Reading an Antibody Interface on a Bacterial PX Domain-Containing Protein

A histidine stands out in this site on a bacterial PX domain-containing protein. It follows a proline-leucine-proline stretch, and both chains of the binder, an antibody Fv, reach it.

The target sequence is: MEKTYIDFTDLQTLLFERKQIVDLIDNSELWRQIPLPHRFAIVESSEFVTLMGESFTEHARHMLENEIEAMVATIH

The starting design is: VH: EVQLVESGGGLVQPGGSLRLSCAASGFTFSIYGMHWVRQAPGKGLEWVAYIYIYDGYTSYADSVKGRFTISADTSKNTAYLQMNSLRAEDTAVYYCARDGSPGRPDMAYWGQGTLVTVSS VL: DIQMTQSPSSLSASVGDRVTITCRASQSFLSAFAWYQQKPGKAPKLLIYSATNLQSGVPSRFSGSRSGTDFTLTISSLQPEDFATYYCQQYNLLTAIYTFGQGTKVEIK

Predicted structure:
């Protein structure tokens, strides 16, 4: 039976990627500058749910859905 | 039914200007993103520009940055591509395309294209 | 920026063959990936979005897969109407910069 090792470089990459997402979301100015369709695509990506977890991902999706509802209301 | 109709293509000399239009119908124009994509004769697809109409965010391919401007007029349900300082390599069929829905910025709907020829 | 290498540039296959087209991207983080079909004289058509999701109305013989920065379009049983050129596309979700692959022309024997 062959042993499987976690590559330390892969772990460092994952930690760096998670930090980039956290920093992006915590900086609301940068986050809001991203077009809403791309913000949805980020939140729905496999990378996002893998790095941030399902609970946080659902919360982020819900916030974007609320933003769409508000946007639709203002163009009426 | 989503419809996109490009117009404004034609023959223009190098260094000239041309404005393309993409008339949209069948959807709420202001909440979608719009693209311009070009295809030189016998060549592949090249993305040109994007606009998110609601907030006016734009992005451009390096090959056209500073020369082309994408815009939209919500009162006319029309997106535009202003092309300045045209070069022979800008000769192409220009398509407009709309994204699919929130979270899907892929080019789900396309117009028929309009031909721009840049030659002396 | 994102660099895309699509292969092969062309291929010939018979009806019923399994056809595989690949794209390699220089990066995959915070980017998205799609496949398009274009028939001569027509506008492109979206086939696959988000690397693996079949667009509505696209036959189930089309599928997309991903392994790291390698992306694959598969046609499980080639049909006469699948004669076309296929393009991969990747885009940066932060900057909204889009890049197409060079295209793969599929010819039916």
């Amino acid at each position: 039976m062959e042993k499987t090792y976690i590559d330390f470089t892969d772990l460092q990459t994952l930690l760096f990627e998670r930090k980039q997402i956290v920093d992006l979301i915590d900086n609301s100015e940068l986050w809001r500058q991203i077009p809403l369709p791309h913000r949805f695509a980020i939140v729905e990506s496999s990378e996002f749910v893998t790095l941030m977890g399902e609970s946080f991902t659902e919360h982020a999706r819900h916030m974007l859905e609320n933003e769409i509802e508000a946007m639709v209301a203002t163009i009426h | 039914e989503v419809q996109l109709v490009e117009s404004g293509g034609g023959l223009v000399q190098p260094g000239g200007s041309l404005r393309l239009s993409c008339a949209a119908s069948g959807f709420t124009f202001s909440i979608y993103g719009m693209h311009w994509v070009r295809q030189a004769p016998g060549k592949g697809l090249e993305w040109v520009a994007y606009i998110y109409i609601y907030d006016g965010y734009t992005s451009y391919a390096d090959s056209v940055k500073g020369r082309f401007t994408i815009s939209a007029d919500t009162s006319k349900n029309t997106a535009y591509l202003q092309m300045n300082s045209l070069r022979a390599e800008d000769t192409a069929v220009y398509y407009c395309a709309r994204d699919g829905s929130p979270g899907r910025p892929d080019m789900a709907y396309w117009g028929q294209g309009t031909l721009v020829t840049v030659s002396s | 920026d994102i660099q895309m290498t699509q292969s092969p540039s062309s291929l010939s296959a018979s009806v019923g063959d399994r056809v595989t087209i690949t794209c390699r991207a220089s990066q995959s983080f915070l980017s998205a990936f799609a496949w398009y079909q274009q028939k001569p004289g027509k506008a492109p058509k979206l086939l696959i979005y988000s690397a693996t999701n079949l667009q509505s109305g696209v036959p189930s013989r089309f599928s997309g897969s991903r392994s790291g920065t390698d992306f694959t379009l598969t046609i499980s049983s080639l049909q006469p109407e699948d004669f076309a050129t296929y393009y991969c596309q990747q885009y940066n979700l932060l900057t909204a910069i889009y890049t197409f692959g060079q295209g793969t022309k599929v010819e039916i024997k």

All structures and outcomes here are computed, so each verdict on binding is a prediction and not a measurement. Numbering is sequential along each chain. Binder residues carry a heavy-chain or light-chain label, and all others, such as that histidine, His38, belong to the target.

Round 1. Heavy-chain Tyr52 in CDR-H2 lies against Pro35, Leu36 and Pro37, while light-chain Tyr98 in CDR-L3 hydrogen-bonds to His38. What do heavy-chain Y52G and light-chain Y98Q do?

Prediction: The pair is very harmful, leaving no reliable placement for the antibody. Losing two aromatic rings probably strips away support, though their shares cannot be separated.

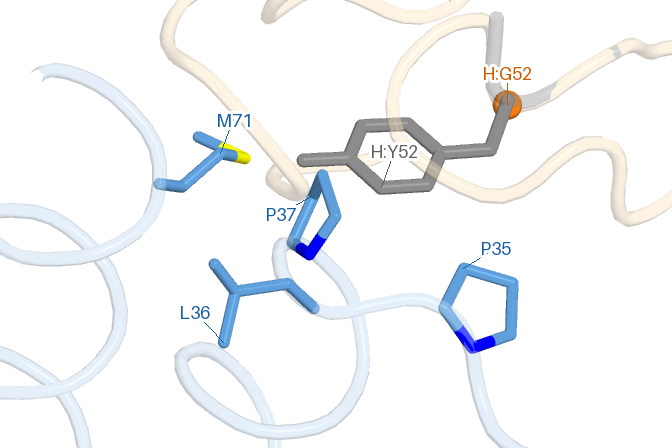
Heavy-chain Y52G is overlaid on the earlier pose near Pro35, Leu36 and Pro37, with the old side chain gray, the new residue orange and the target blue. Throughout, dashed lines are the polar contacts of just the one model drawn; the text counts only contacts that most of the models share.

Round 2. Heavy-chain Tyr52 covers the proline stretch, and heavy-chain Pro105 in CDR-H3 meets Pro37, His38 and Ala41. How do Y52W and P105S fare there?

Prediction: They are strongly harmful. The modelled complex is too uncertain to show new contacts, but small, polar serine may be a poor match for a largely nonpolar patch.

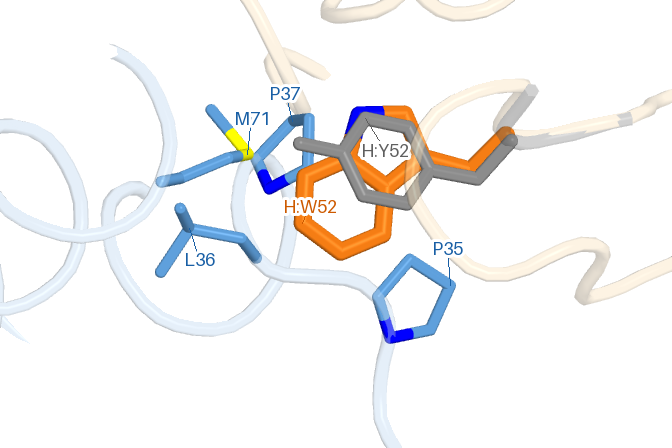
Heavy-chain Y52W is overlaid on the earlier pose beside Pro35, Leu36, Pro37 and Met71.

Round 3. Light-chain Leu93 in CDR-L3 touches Ile42 and shares His38 and Ala41 with heavy-chain Pro105. What follows from heavy-chain P105A with light-chain L93Y?

Prediction: This is also very harmful, and no dependable pose emerges. Shrinking one side chain while enlarging the other may spoil the fit around His38.

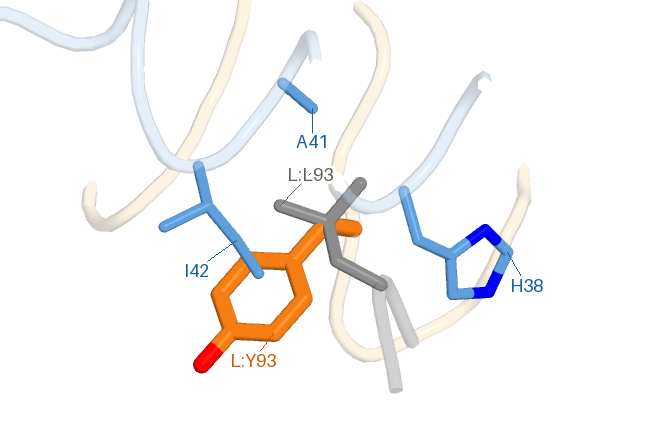
Light-chain L93Y is shown with His38, Ala41 and Ile42.

Round 4. Heavy-chain Thr28 in CDR-H1 contacts Ile75, light-chain Leu30 in CDR-L1 contacts Ile42, and light-chain Asn92 grazes His38. What about heavy-chain T28N with light-chain L30M and N92I?

Prediction: The set is harmful, so the starting design remains the running best. The light-chain contacts persist, but the new asparagine scarcely reaches Ile75, and heavy-chain Tyr50 loses Pro35. Thinner nonpolar packing is a plausible cause.

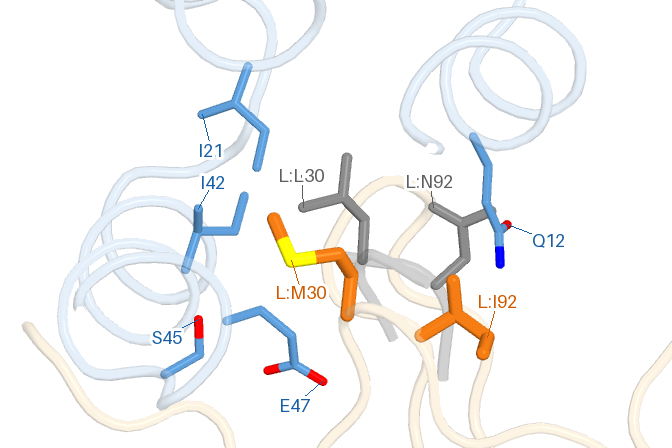
Light-chain L30M and N92I appear with Ile21, Ile42 and Glu47.

Round 5. In CDR-H3, heavy-chain Gly103 only brushes Pro37, Phe40 and Ala41, while heavy-chain Pro105 rests on Pro37, His38 and Ala41. What do G103T and P105V bring?

Prediction: They are helpful, and both enter the running best. Valine keeps the proline's partners, and threonine settles against Phe40 and Ile68. Light-chain Phe29 gains Glu47, although heavy-chain Tyr50 loses Pro35 and heavy-chain Tyr54 loses Ile75. Filling space that glycine leaves empty may explain the gain, but neither substitution is tested alone.

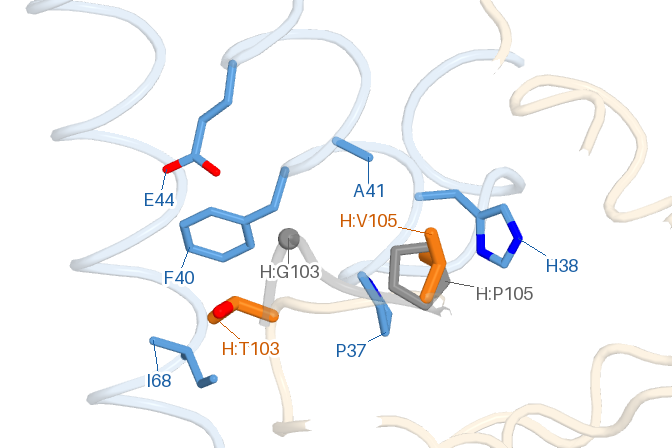
Heavy-chain G103T and P105V are drawn with Pro37, His38, Phe40, Ala41 and Ile68.

Round 6. Heavy-chain Pro102 now only skims Pro37 and Ile68, while heavy-chain Ile53 and light-chain Tyr91 have no lasting target contact. How do heavy-chain I53A and P102V fare with light-chain Y91T?

Prediction: The trio is helpful and is carried forward. Valine meets Met71, threonine grazes His38, alanine makes no consistent contact, and heavy-chain Tyr50 regains Pro35. Branched valine plausibly suits the greasy methionine, though the other substitutions may help by adjusting the loops.

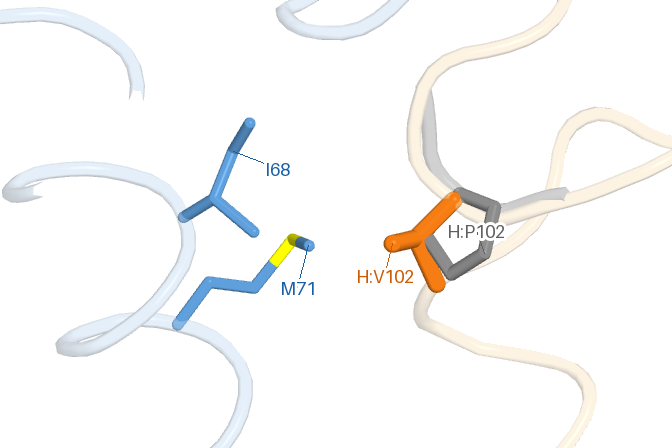
Heavy-chain P102V is shown beside Ile68 and Met71.

Round 7. Heavy-chain Ser30 lightly touches Ile75, and heavy-chain Asp55 brushes Gln33 and Pro35. What happens with the longer side chains of S30R and D55E?

Prediction: The change is harmless but is not kept. Arginine hydrogen-bonds to Thr74, including its backbone, while glutamate bonds to the Leu36 backbone and forms a salt bridge with Arg39. The cost of taking polar groups out of water may cancel these gains.

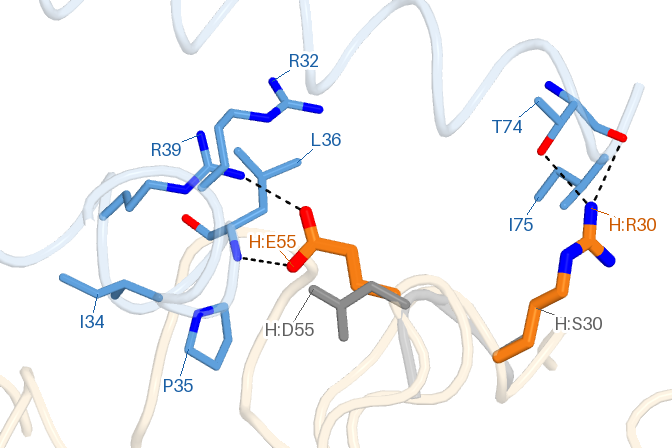
Heavy-chain D55E and S30R appear with Leu36, Arg39 and Thr74.

Round 8. Heavy-chain Tyr57 leans on Pro35. Light-chain Phe29 in CDR-L1 nestles among Glu17, Gln20, Ile21 and Leu51, and light-chain Asn92 grazes His38. What comes of heavy-chain Y57L with light-chain F29I and N92W?

Prediction: Together they are severely harmful, with no trustworthy arrangement to inspect. Losing the phenyl ring or crowding CDR-L3 with tryptophan could be responsible.

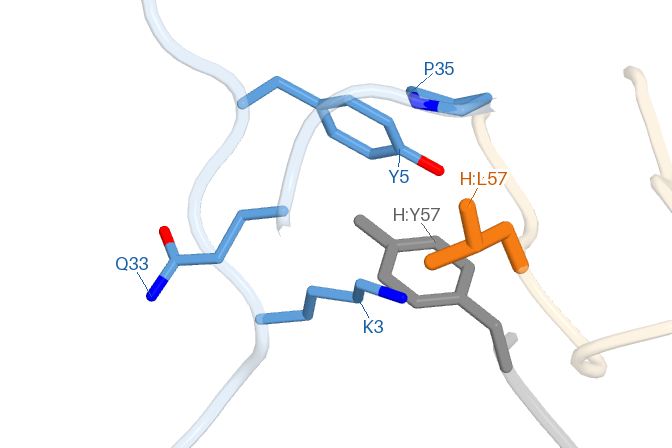
Heavy-chain Y57L is drawn near Gln33 and Pro35.

Round 9. Heavy-chain Tyr52 covers the proline stretch, heavy-chain Tyr54 meets Met71, and light-chain Phe29 occupies the Ile21 patch. How do heavy-chain Y52Q and Y54K perform with light-chain F29W?

Prediction: The effect is very harmful. Glutamine leaves the prolines and just reaches Met71, tryptophan trades the Ile21 patch for Glu47, and heavy-chain Val102 loses Met71. Lysine keeps Met71 and hydrogen-bonds to Thr74, apparently too little to offset two vacated patches.

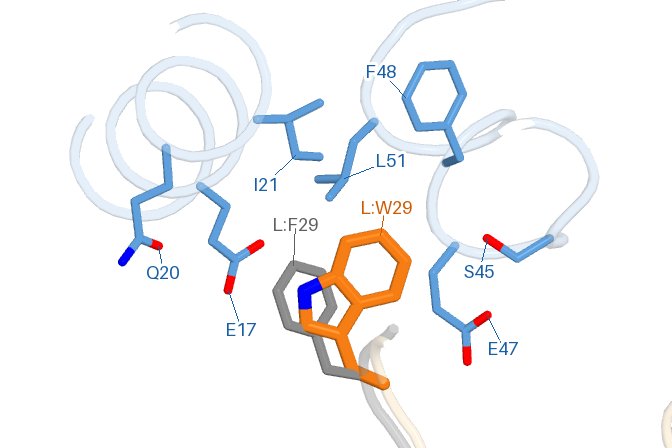
Light-chain F29W is shown with Glu17, Gln20, Ile21, Glu47 and Leu51.

Round 10. Heavy-chain Tyr50 in CDR-H2 spans Pro35 and His38, and light-chain Leu30 touches Ile42. What do heavy-chain Y50R and light-chain L30Y change?

Prediction: They are harmful. Arginine retains only His38. The new tyrosine keeps Ile42, contacts Leu15 and bonds to its backbone, while light-chain Leu94 gains Leu11 and Gln12. However, light-chain Phe29 exchanges Glu17 and Ile21 for Phe16, suggesting that new contacts come at the expense of more useful ones.

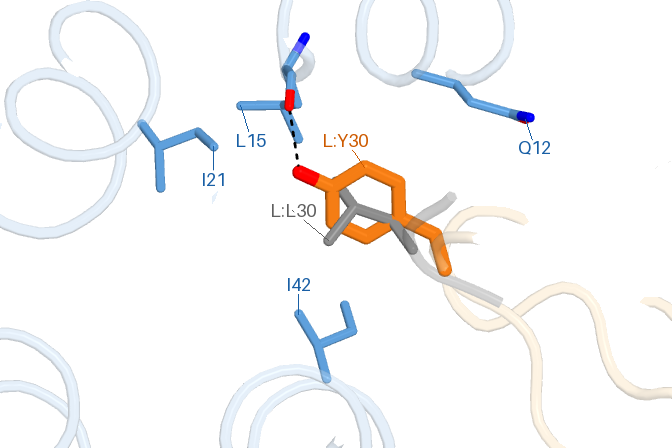
Light-chain L30Y appears with Gln12, Leu15, Ile21 and Ile42.

Round 11. Heavy-chain Thr28, Tyr52 and Tyr54 contact Ile75, the proline stretch and Met71, respectively. What is the effect of heavy-chain T28K, Y52W and Y54Q?

Prediction: These are harmless, and the running best stands. Lysine and glutamine keep their predecessors' partners, while tryptophan covers the whole stretch and adds Met71. A larger ring seems acceptable, which casts suspicion on the serine of round 2, although the surrounding design differs.

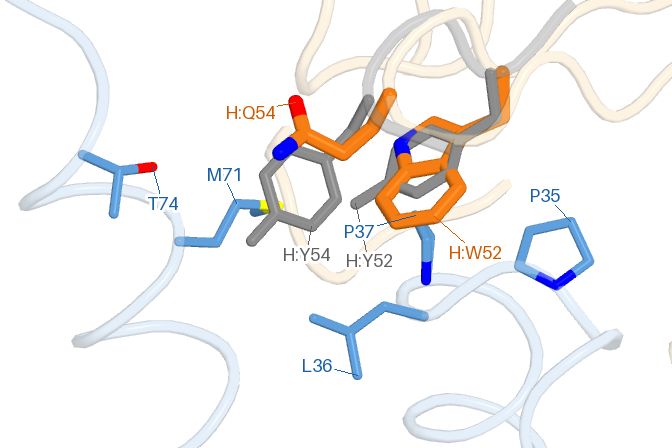
Heavy-chain Y52W and Y54Q are drawn with Pro35, Leu36, Pro37 and Met71.

Round 12. Heavy-chain Tyr52 and Tyr54 and light-chain Phe29 present rings to the proline stretch, Met71 and the Ile21 patch. What if heavy-chain Y52R and Y54R and light-chain F29D put charges there?

Prediction: The result is very harmful. The first arginine holds only Pro37, while the second keeps Met71 and bonds to Thr74. Aspartate leaves the patch and lies near Glu47, where like charges probably repel. Light-chain Leu30 gains Leu15 and light-chain Leu94 gains Phe8 and Leu11, without making up the loss.

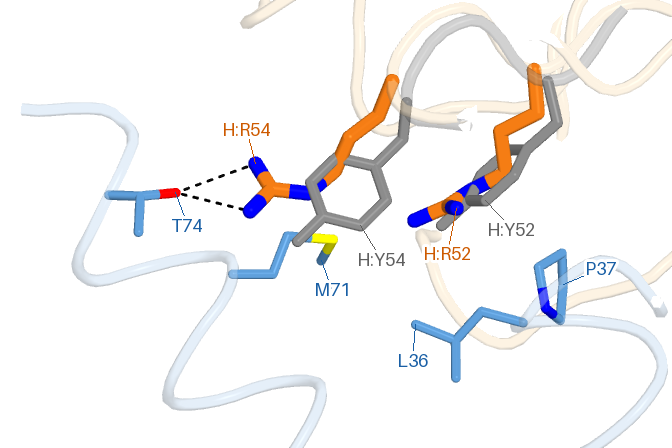
Heavy-chain Y52R and Y54R appear with Pro37, Met71 and Thr74, the old binder overlaid on the new pose.

Round 13. Heavy-chain Tyr57 rests on Pro35, and light-chain Ser28 hardly reaches Glu47. How do heavy-chain Y57L and light-chain S28I turn out?

Prediction: They are harmless and are not retained. Leucine contacts Gln33 and Pro35, while isoleucine stays marginal. This tolerance points to the light-chain substitutions as the likelier trouble in round 8.

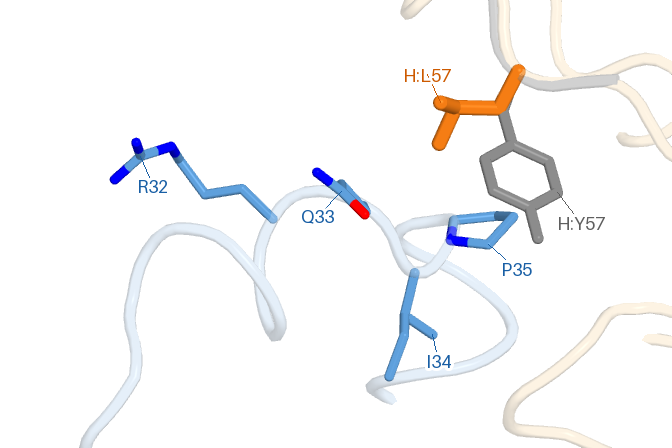
Heavy-chain Y57L is shown with Arg32, Gln33, Ile34 and Pro35.

Round 14. Heavy-chain Ser30 skims Ile75, and heavy-chain Asp55 skims Gln33 and Pro35. What do S30K and D55H do there?

Prediction: The pair is harmless, leaving the running best unchanged. Lysine still only brushes Ile75, histidine lies against Pro35, and heavy-chain Tyr54 gains Leu36. As in round 7, these positions seem too peripheral to matter much.

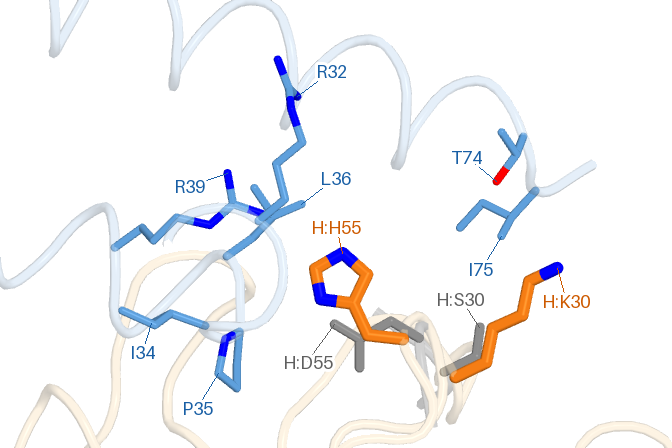
Heavy-chain D55H and S30K are drawn with Pro35, Leu36 and Ile75.

Round 15. Heavy-chain Tyr52 covers Pro35 through Pro37, and heavy-chain Tyr57 shares Pro35. What follows from Y52F and Y57D?

Prediction: This pairing is harmless, though not adopted. Phenylalanine keeps the stretch and adds Met71, and aspartate still meets Pro35. At heavy-chain position 52, the ring appears to matter more than the hydroxyl.

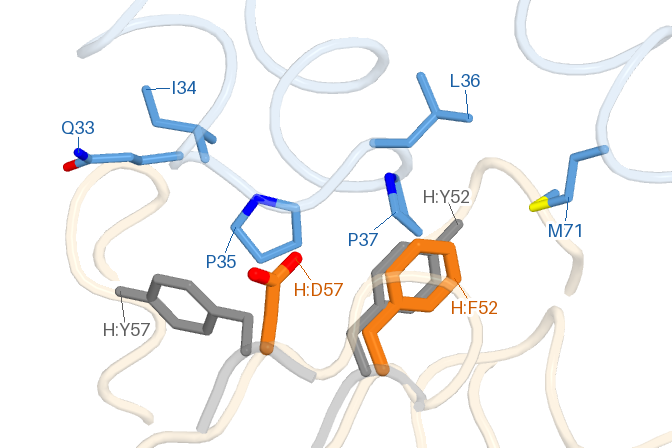
Heavy-chain Y52F and Y57D appear beside Pro35, Leu36, Pro37 and Met71.

Round 16. Heavy-chain Tyr52, Tyr54 and Tyr57 together cover the proline stretch and Met71. How does CDR-H2 fare with Y52N, Y54N and Y57R?

Prediction: The combination is harmful. The first asparagine merely grazes the prolines, the second keeps Met71, and arginine contacts Gln33 and bonds to its backbone. Since the other two positions have accepted polar residues, the missing ring at heavy-chain position 52 is the likeliest cause.

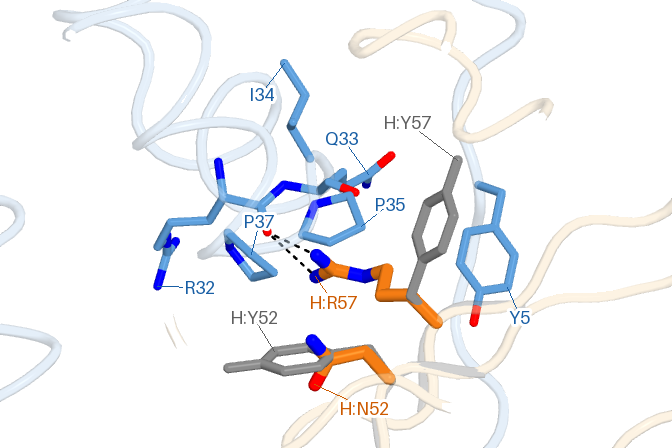
Heavy-chain Y57R and Y52N appear with Gln33, Pro35 and Pro37, the old binder overlaid on the new pose.

Round 17. Heavy-chain Tyr52 lies along the proline stretch, and light-chain Phe29 sits in the Ile21 patch. What results from heavy-chain Y52A with light-chain F29R?

Prediction: They are harmful. Alanine hardly reaches Pro35, and arginine finds no stable partner. Heavy-chain Asp55 picks up Pro35 and a hydrogen bond to the Leu36 backbone, which seemingly cannot replace the packing of two rings.

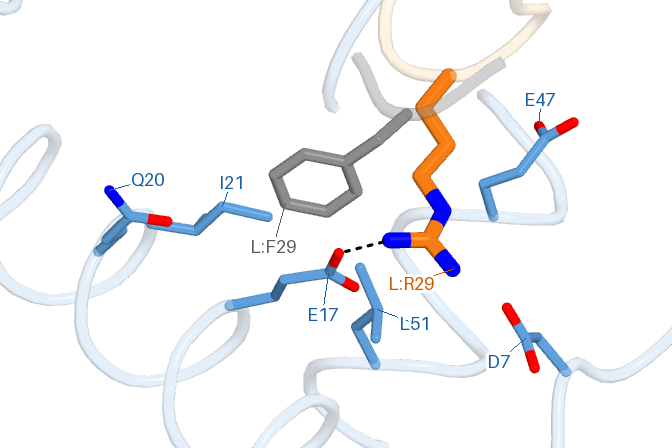
Light-chain F29R is shown with Glu17, Gln20, Ile21 and Leu51.

Round 18. Heavy-chain Tyr52 covers the proline stretch, heavy-chain Tyr57 touches Pro35, and light-chain Leu93 meets His38, Ala41 and Ile42. What about heavy-chain Y52E and Y57L with light-chain L93V?

Prediction: The set is very harmful, and the antibody shifts on the target. Glutamate keeps Pro35 and bonds to the Leu36 backbone but loses Pro37, while leucine spans Gln33 through Pro35. Valine loses Ala41, though its backbone bonds to His38. Heavy-chain Val102 gains Ile68, but light-chain Phe29 loses Glu17 and Ile21. Poorer central packing may thus unsettle distant contacts.

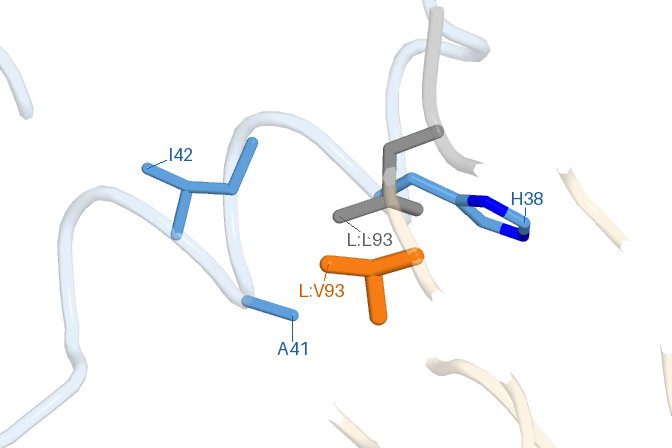
Light-chain L93V is drawn with His38, Ala41 and Ile42.

The overall best is the design from round 6, carrying heavy-chain I53A, P102V, G103T and P105V with light-chain Y91T. Together these are predicted to be very helpful relative to the start, and the interface is modelled with moderate confidence.

Its sequence is: VH: EVQLVESGGGLVQPGGSLRLSCAASGFTFSIYGMHWVRQAPGKGLEWVAYIYAYDGYTSYADSVKGRFTISADTSKNTAYLQMNSLRAEDTAVYYCARDGSVTRVDMAYWGQGTLVTVSS VL: DIQMTQSPSSLSASVGDRVTITCRASQSFLSAFAWYQQKPGKAPKLLIYSATNLQSGVPSRFSGSRSGTDFTLTISSLQPEDFATYYCQQTNLLTAIYTFGQGTKVEIK

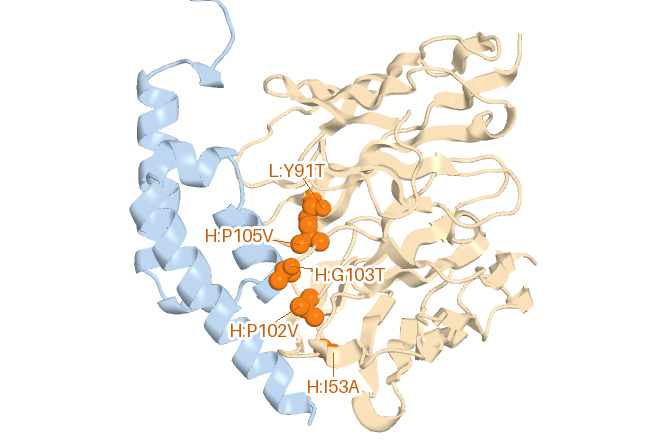
The whole final complex shows the target in pale blue, the binder in pale orange and the side chains that differ from the start as orange spheres.

For this target, the predictions favor an aromatic ring at heavy-chain position 52, where tyrosine, phenylalanine or tryptophan can cover Pro35 through Pro37. They also favor light-chain Phe29 against the Ile21 patch, although it is only ever replaced alongside other residues. In CDR-H3 they favor compact, branched side chains: heavy-chain Val102 on Met71, heavy-chain Thr103 on Phe40 and Ile68, and heavy-chain Val105 on Pro37, His38 and Ala41. Around His38, the favored design keeps heavy-chain Tyr50, light-chain Leu93 and the hydrogen bond from light-chain Tyr98.

Heavy-chain positions 30, 54, 55 and 57 appear more forgiving. The predictions argue against small or polar replacements for the rings at heavy-chain position 52 and light-chain position 29, against negative charge beside Glu47, and against giving up nonpolar packing for extra hydrogen bonds.